# Fitting a minibinder around a loop tryptophan

A tryptophan sits in a loop of a putative phage-related protein from Enterobacterales, directly after an aspartate and an arginine. Its broad ring is the landmark of the site considered here for a 65-residue helical minibinder.

Target sequence: MTHPAEIPAQPVVRDRWGGWTHPAFFEPARGEFEAPGEFTAWLAEHHLVSATTWMENEVDEWQMARFRQTGSCSDWSPSRPPGDDWFTGSIHDTEDGPVCIWLRPCRDKDAA

Starting binder: SVEAVEEIYRSVRAEFFYIKDLLAKTGSSEEKKIYAAIAKILRGIIKELIVLIMIMEEEERRRRQ

In silico complex, binder last:
């Protein structure tokens, strides 16, 4: 019997701005405002581990300038973290630029 | 039109990055407070414009079917 409330990977179909968010992805209780630790609690609830990739850390200044002008990060392919089973949770813009949040199932070794 | 809203969106984005640049360069605590407040307002407008553009594009897609 599989675990209830598992969040399976889904095909990523990015919109015109390069964004995509998994349908079951974390949604802060107060809309745009996250209470401290709310995302961490969500991950624990769903037995997930996250990793974060930032566009500005992976692309040159020319590509970042183009993003700032157009609002689209469609030409950015976020780097997958090392290891297996990573799938995309969300690709979205933030006050500090575009970010990709990667998710994978918790493993026994992650419980330490 | 969607084109008009997109032009407004790009203009607000340009102002947002201009303000962020001023914020990064200023040494004045008073200016930091003002620029941070303006940046927050502009980001809010940007987010609303994205939603509006997506709604308008979806409505146009449905009308073409």
């Amino acid at each position: 019997m599989t675990h209830p409330a598992e969040i399976p990977a889904q095909p990523v179909v990015r919109d015109r701005w390069g964004g995509w968010t998994h349908p079951a992805f974390f949604e802060p209780a107060r809309g745009e405002f996250e209470a401290p630790g709310e995302f961490t609690a969500w991950l624990a609830e769903h037995h997930l581990v996250s990793a974060t990739t930032w566009m500005e850390n992976e692309v040159d200044e020319w590509q970042m300038a183009r993003f700032r002008q157009t609002g689209s990060c469609s030409d950015w392919s976020p780097s997958r973290p090392p290891g297996d089973d990573w799938f995309t949770g969300s690709i979205h813009d933030t006050e500090d630029g575009p970010v990709c949040i990667w998710l994978r199932p918790c493993r026994d070794k992650d419980a330490a | 039109s969607v084109e008009a809203v997109e032009e407004i969106y790009r203009s607000v984005r340009a102002e947002f990055f201009y303000i962020k640049d001023l914020l990064a360069k200023t040494g004045s605590s008073e200016e930091k407070k003002i620029y941070a407040a303006i940046a927050k307002i502009l980001r809010g407008i940007i987010k609303e414009l994205i939603v509006l553009i997506m709604i308008m594009e979806e409505e146009e897609r449905r009308r073409r079917q």

All structures and binding effects described here are inferred by computation, and none has been measured. Each candidate is made from the best design so far, called the parent sequence, and is compared with it. Changes are always in the binder.

## The acidic loop

The first candidate makes the change R43→F in the binder's second helix. The starting design has no reliable placement on the target, so the arginine has no contacts to describe. The change is predicted to boost binding greatly, and F43 enters the parent sequence. The binder now takes up a defined position, with the phenylalanine lying against target loop residues D93, T94 and E95. Arginine might seem the natural partner for an acidic loop, but such a loop also offers backbone and side-chain carbons, which a flat ring probably covers well.

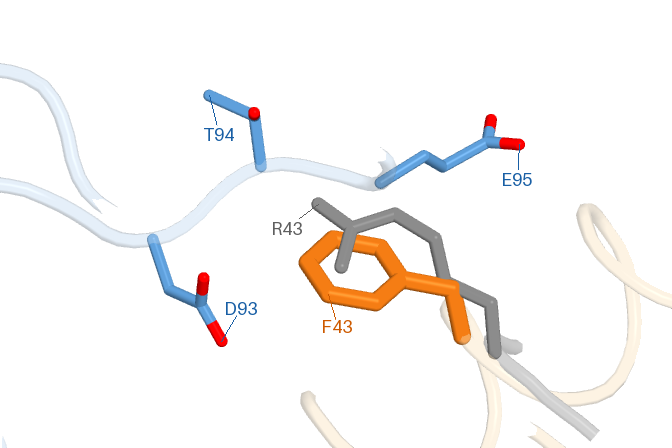
R43→F is shown beside target D93, T94 and E95, with the old side chain in gray, the new one in orange and target residues in blue. Dashes in these pictures mark polar contacts in a single prediction; a bond that most other predictions lack is treated as absent in the text.

Next comes K20→Q in the first helix. The lysine forms a hydrogen bond to the backbone of target E95 and a salt bridge with target D96. Glutamine is predicted to diminish binding sharply, so K20 stays. The candidate cannot be placed with confidence. Glutamine can donate hydrogen bonds but has no charge, which suggests that the attraction to D96 matters.

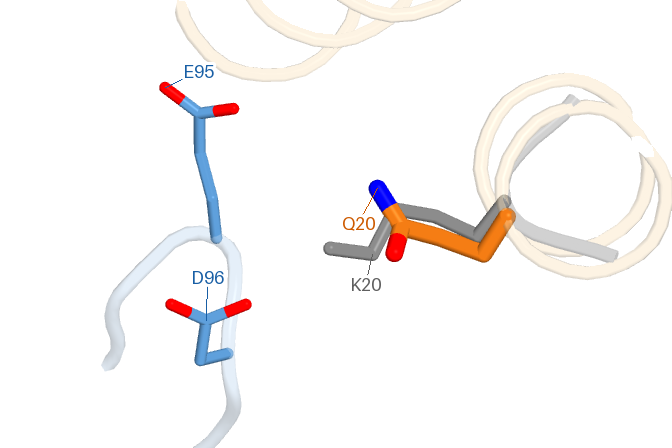
K20→Q is shown near target E95 and D96, with the variant laid onto the parent's pose.

K20→N puts a shorter side chain in place of the same lysine, the partner of target E95 and D96. This is predicted to be severely damaging as well, and is dropped. Again no dependable arrangement of the complex emerges. Asparagine lacks both the charge and the reach of lysine, and the loop probably calls for a long, positive side chain here.

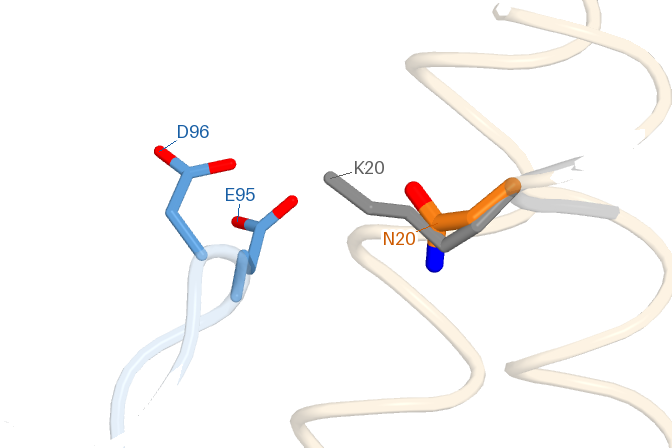
K20→N is overlaid on the parent's pose, next to target E95 and D96.

## The target's short helix

R13→N alters a first-helix arginine that hydrogen-bonds to the backbone of target F67 and R68 and rests against G71, just beyond their helix. The change is predicted to be advantageous, and N13 joins F43 in the parent sequence. Asparagine keeps only the backbone hydrogen bond to R68, so the contacts alone do not explain the gain. One possibility is that a short side chain gives up less freedom when it is held in place.

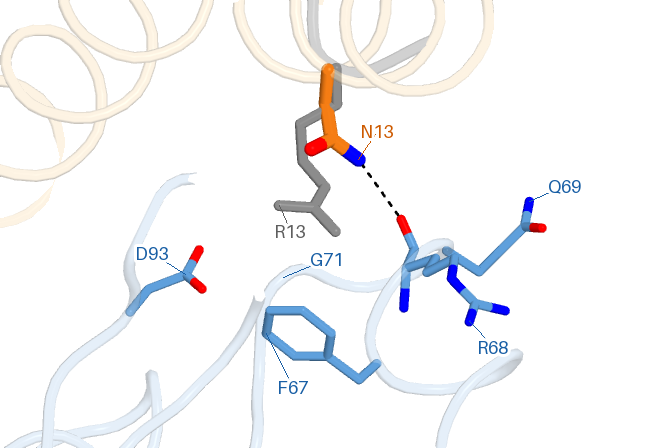
R13→N is shown with target F67, R68, Q69, G71 and D93.

## Around the tryptophan

Y9→N, a turn earlier in the first helix, replaces a tyrosine that leans on target W17, the loop tryptophan. A large loss of binding is predicted, and the parent sequence keeps Y9. The binder no longer settles convincingly on the target. A small polar amide is probably a poor substitute for the nonpolar surface that tyrosine presents to the tryptophan's indole ring.

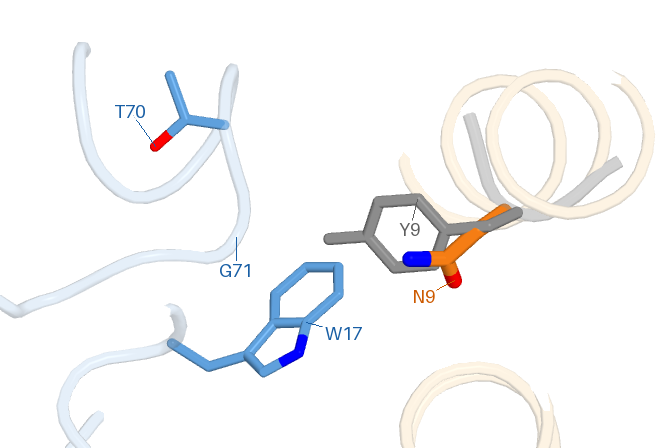
Y9→N is laid onto the parent's pose, with target W17, T70 and G71 drawn.

The binder's second helix meets target W17 through I50, and the next candidate is I50→F. It is predicted to diminish binding greatly and is set aside. Phenylalanine still touches the tryptophan, so no lost partner accounts for the result. A wide, rigid ring may simply fit this space less well than isoleucine.

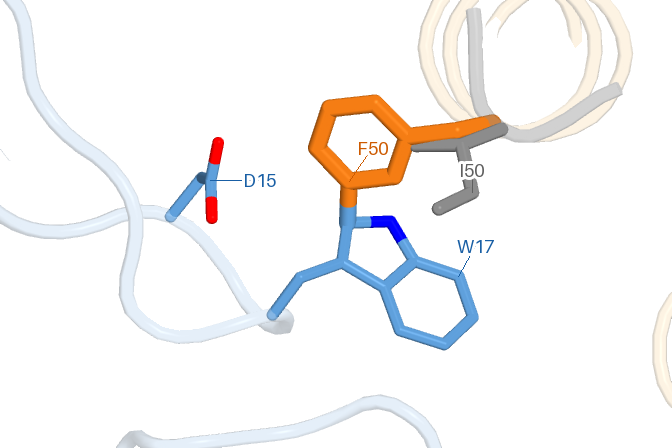
I50→F is shown beside target D15 and W17.

I50→Y exchanges that same isoleucine, against target W17, for a ring bearing a hydroxyl. This is predicted to be damaging, though less so than phenylalanine, and is not kept. Tyrosine contacts target D15 and W17 and hydrogen-bonds to D15. The polar interaction may repay part of the cost of accommodating a ring.

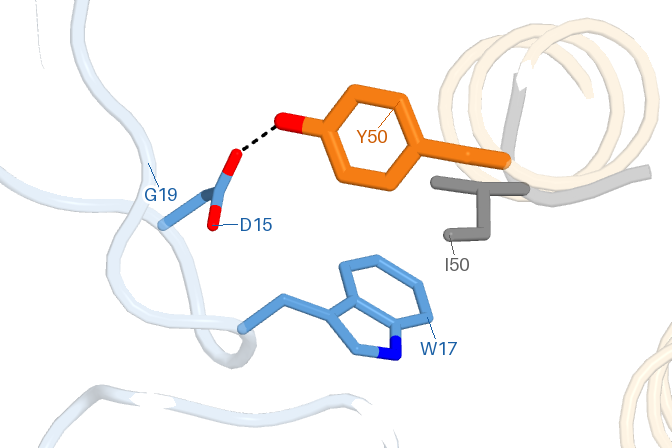
I50→Y is shown with target D15, W17 and G19.

Y9→L + I50→K changes both of these neighbors of target W17 at once. The pair is predicted to be tolerated, with binding about level, and the parent sequence stays as it is. L9 maintains contact with the tryptophan. K50 lies along target W17 and G71, makes backbone-mediated hydrogen bonds with them, and forms a salt bridge with target D93. Binder I53 also comes into contact with target R16. Gains from the lysine might offset a loss from the smaller leucine, but this candidate cannot separate the effects.

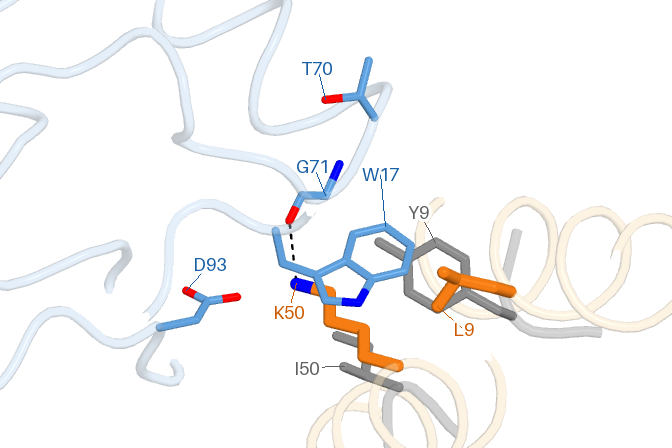
Y9→L + I50→K is shown among target W17, T70, G71 and D93.

## Charged residues on either side

K20→Q returns, now in a parent sequence that carries N13. As before, the lysine engages the backbone of target E95 and the carboxylate of D96. The change is again predicted to be highly damaging, and K20 is retained. No trustworthy placement results, so the asparagine at position 13 apparently cannot make up for the missing charge.

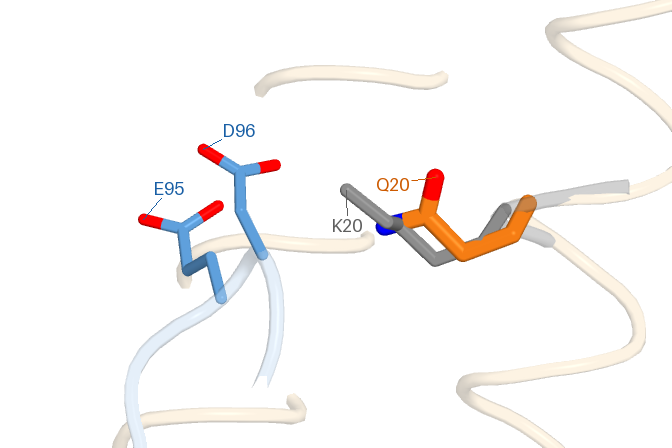
K20→Q is superimposed on the parent's pose beside target E95 and D96.

F16→V + E57→D involves both binder helices. F16 rests against target E95, while E57 forms a salt bridge with target R16. Together the changes are predicted to diminish binding steeply, and neither is carried forward. The complex is too uncertain for new contacts to be assigned. Each change preserves the general chemistry but shortens the side chain, so lost reach is a plausible cause, at either position or both.

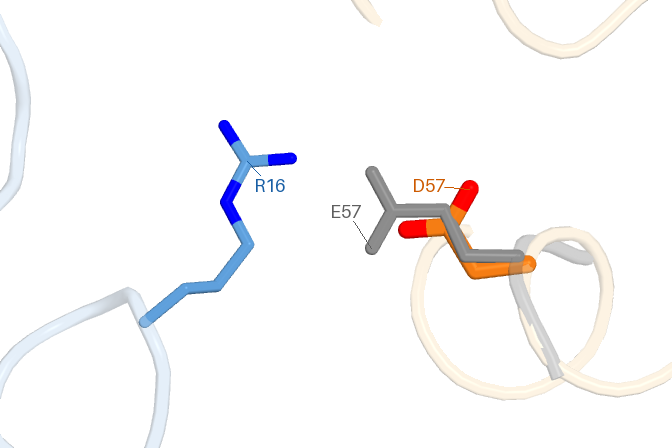
The E57→D change is shown near target R16, with the variant laid onto the parent's pose.

## Between the tryptophan and the short helix

In F17→W + I50→K, the outgoing phenylalanine touches target R68 and the outgoing isoleucine touches target W17. The combination is predicted to boost binding, and both changes pass into the parent sequence. The binder's new tryptophan spreads across target F67 as well as R68. K50 again lies against target W17 and G71, with backbone-mediated hydrogen bonds to them and a salt bridge to D93, and binder M54 gains contact with target R16.

Lysine seems suited to this spot because its carbon chain can line the indole while its charged tip reaches polar partners. The larger ring at binder position 17 may help too, so the credit belongs to the pair.

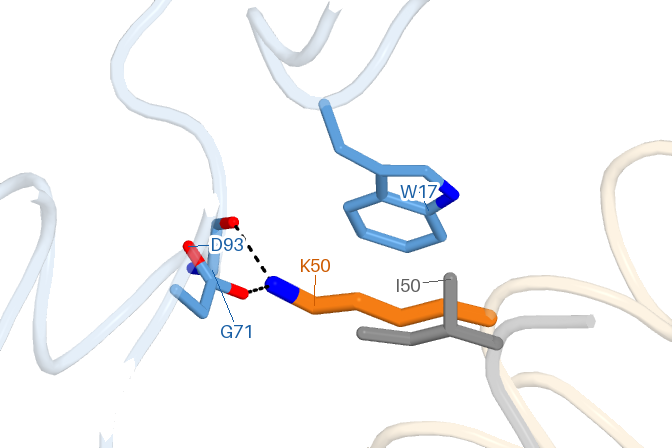
The I50→K change is shown with target W17, G71 and D93.

K50→F then replaces only the lysine that links target W17, G71 and D93. It is predicted to be strongly damaging, and K50 remains. Phenylalanine touches just the tryptophan: the hydrogen bonds and salt bridge disappear, as does the contact between binder M54 and target R16. As with the earlier rings at this position, aromatic bulk appears to be a poor match for the space.

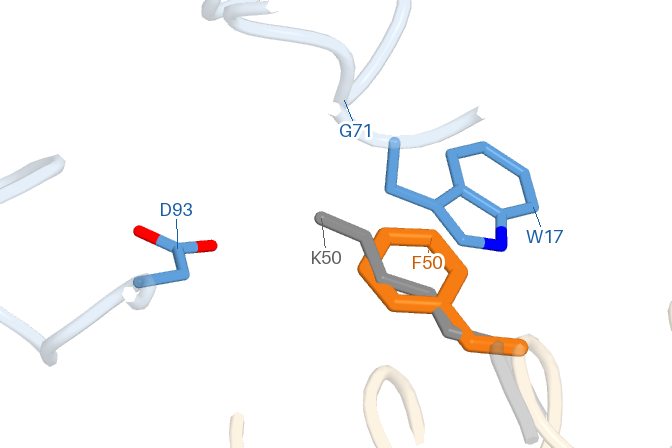
K50→F is shown beside target W17, G71 and D93.

## The arginine beside the tryptophan

E6→R reverses the charge of a first-helix glutamate that forms a salt bridge with target R16. The reversal is predicted to be tolerated, leaving binding much the same, and the parent sequence keeps E6. The new arginine sits close to the like charge of R16, and binder E57 no longer lies snugly against that residue. These contacts do not explain the neutral result, although a side chain near a helix end may have room to adjust, with water screening the repulsion.

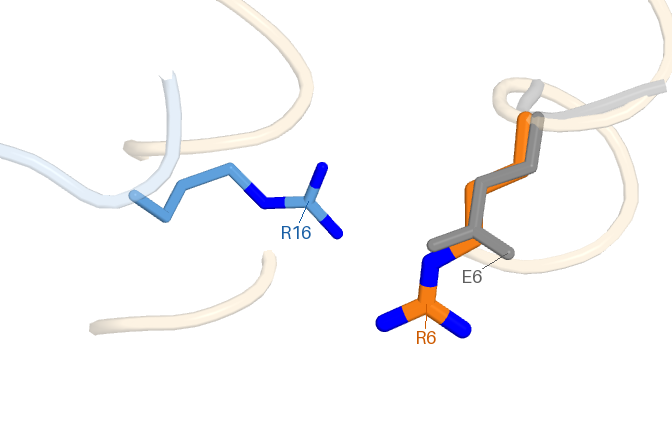
E6→R is shown next to target R16.

K50→G + E57→K changes the lysine that engages target W17, G71 and D93, along with the glutamate that rests on target R16 and pairs with its charge. The candidate is predicted to diminish binding greatly and is discarded. The binder shifts on the target, G50 has no consistent partner, and K57 touches target P82. Losing the lysine side chain, loosening the helix with glycine and reversing the charge near R16 could each contribute.

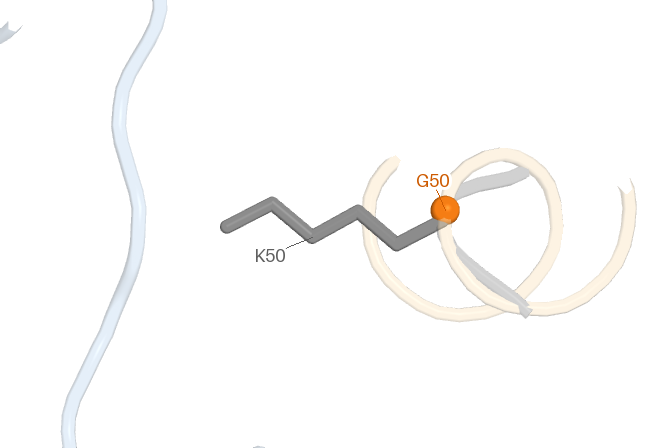
The K50→G change is shown with the old binder laid onto the new pose, where no target residue is near enough to be drawn.

## Along the binder's second helix

F43→R restores the starting residue where phenylalanine covers target D93, T94 and E95. This is predicted to be damaging, so F43 is kept. The arginine does find partners, forming a salt bridge with D93, hydrogen-bonding to its backbone and touching T94 and E95. Elsewhere, binder Y9 meets target T70 and bonds to its backbone, binder N13 bonds to the backbone of target Q69, and binder E57 loses its close fit against target R16. The added polar contacts do not account for the decline. Perhaps they fail to repay the cost of stripping water from charged groups.

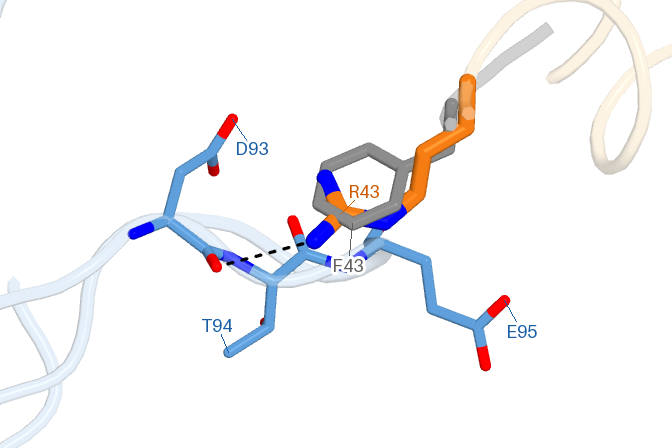
F43→R is shown against target D93, T94 and E95.

I53→V trims a methyl group from a residue touching target R16 and W17. The change is predicted to be tolerated but brings no clear benefit, and I53 stays. Valine reaches the same partners, although binder E57 again loses its close packing with R16. A slightly smaller branched side chain seems adequate here.

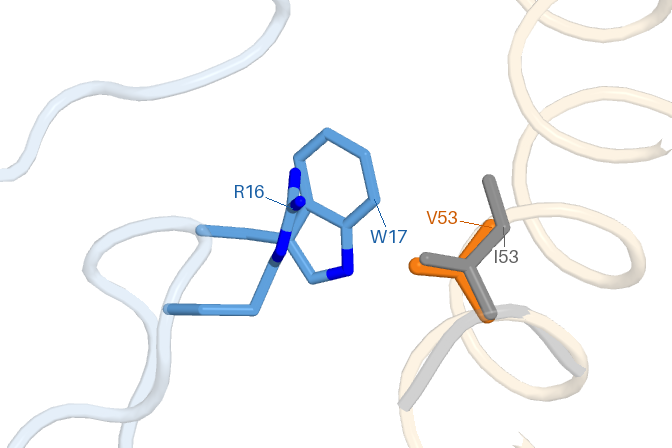
I53→V is shown with target R16 and W17.

## The whole interface

The best design overall is the candidate that introduces F17→W + I50→K, which also inherits R43→F and R13→N. It is predicted to bind far better than the start, and its interface is modelled with confidence.

Final binder: SVEAVEEIYRSVNAEFWYIKDLLAKTGSSEEKKIYAAIAKILFGIIKELKVLIMIMEEEERRRRQ

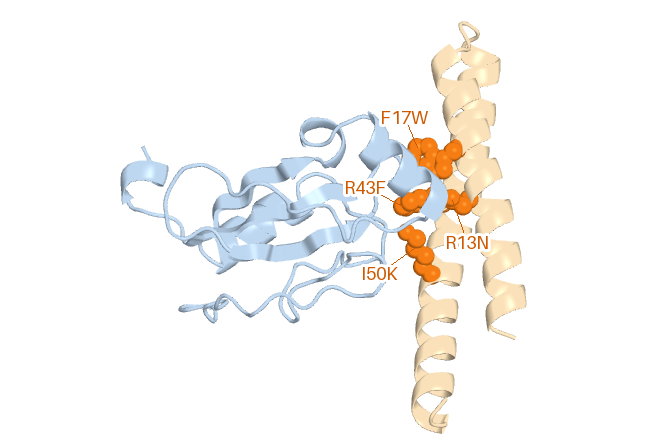
The whole final complex is shown with the target in pale blue, the binder in pale orange and the side chains that differ from the start as orange spheres.

At the target's acidic loop, the predictions favor a phenylalanine at binder position 43 to cover D93 through E95, and a lysine at 20 to reach D96. Around target W17, they favor a sizeable, largely nonpolar residue such as tyrosine at binder position 9, and a lysine at 50 that extends to target G71 and D93. Against the target's short helix, they prefer asparagine to arginine at binder position 13. Tryptophan at binder position 17 also appears to fit, though it is only assessed together with K50.

Binder F16 and E57 are worth preserving, with the caution that the evidence comes from paired changes, while positions 6 and 53 look more forgiving. The predictions argue against neutral amides at 20, asparagine at 9, phenylalanine or tyrosine at 50, and arginine at 43, even though that arginine can form a salt bridge.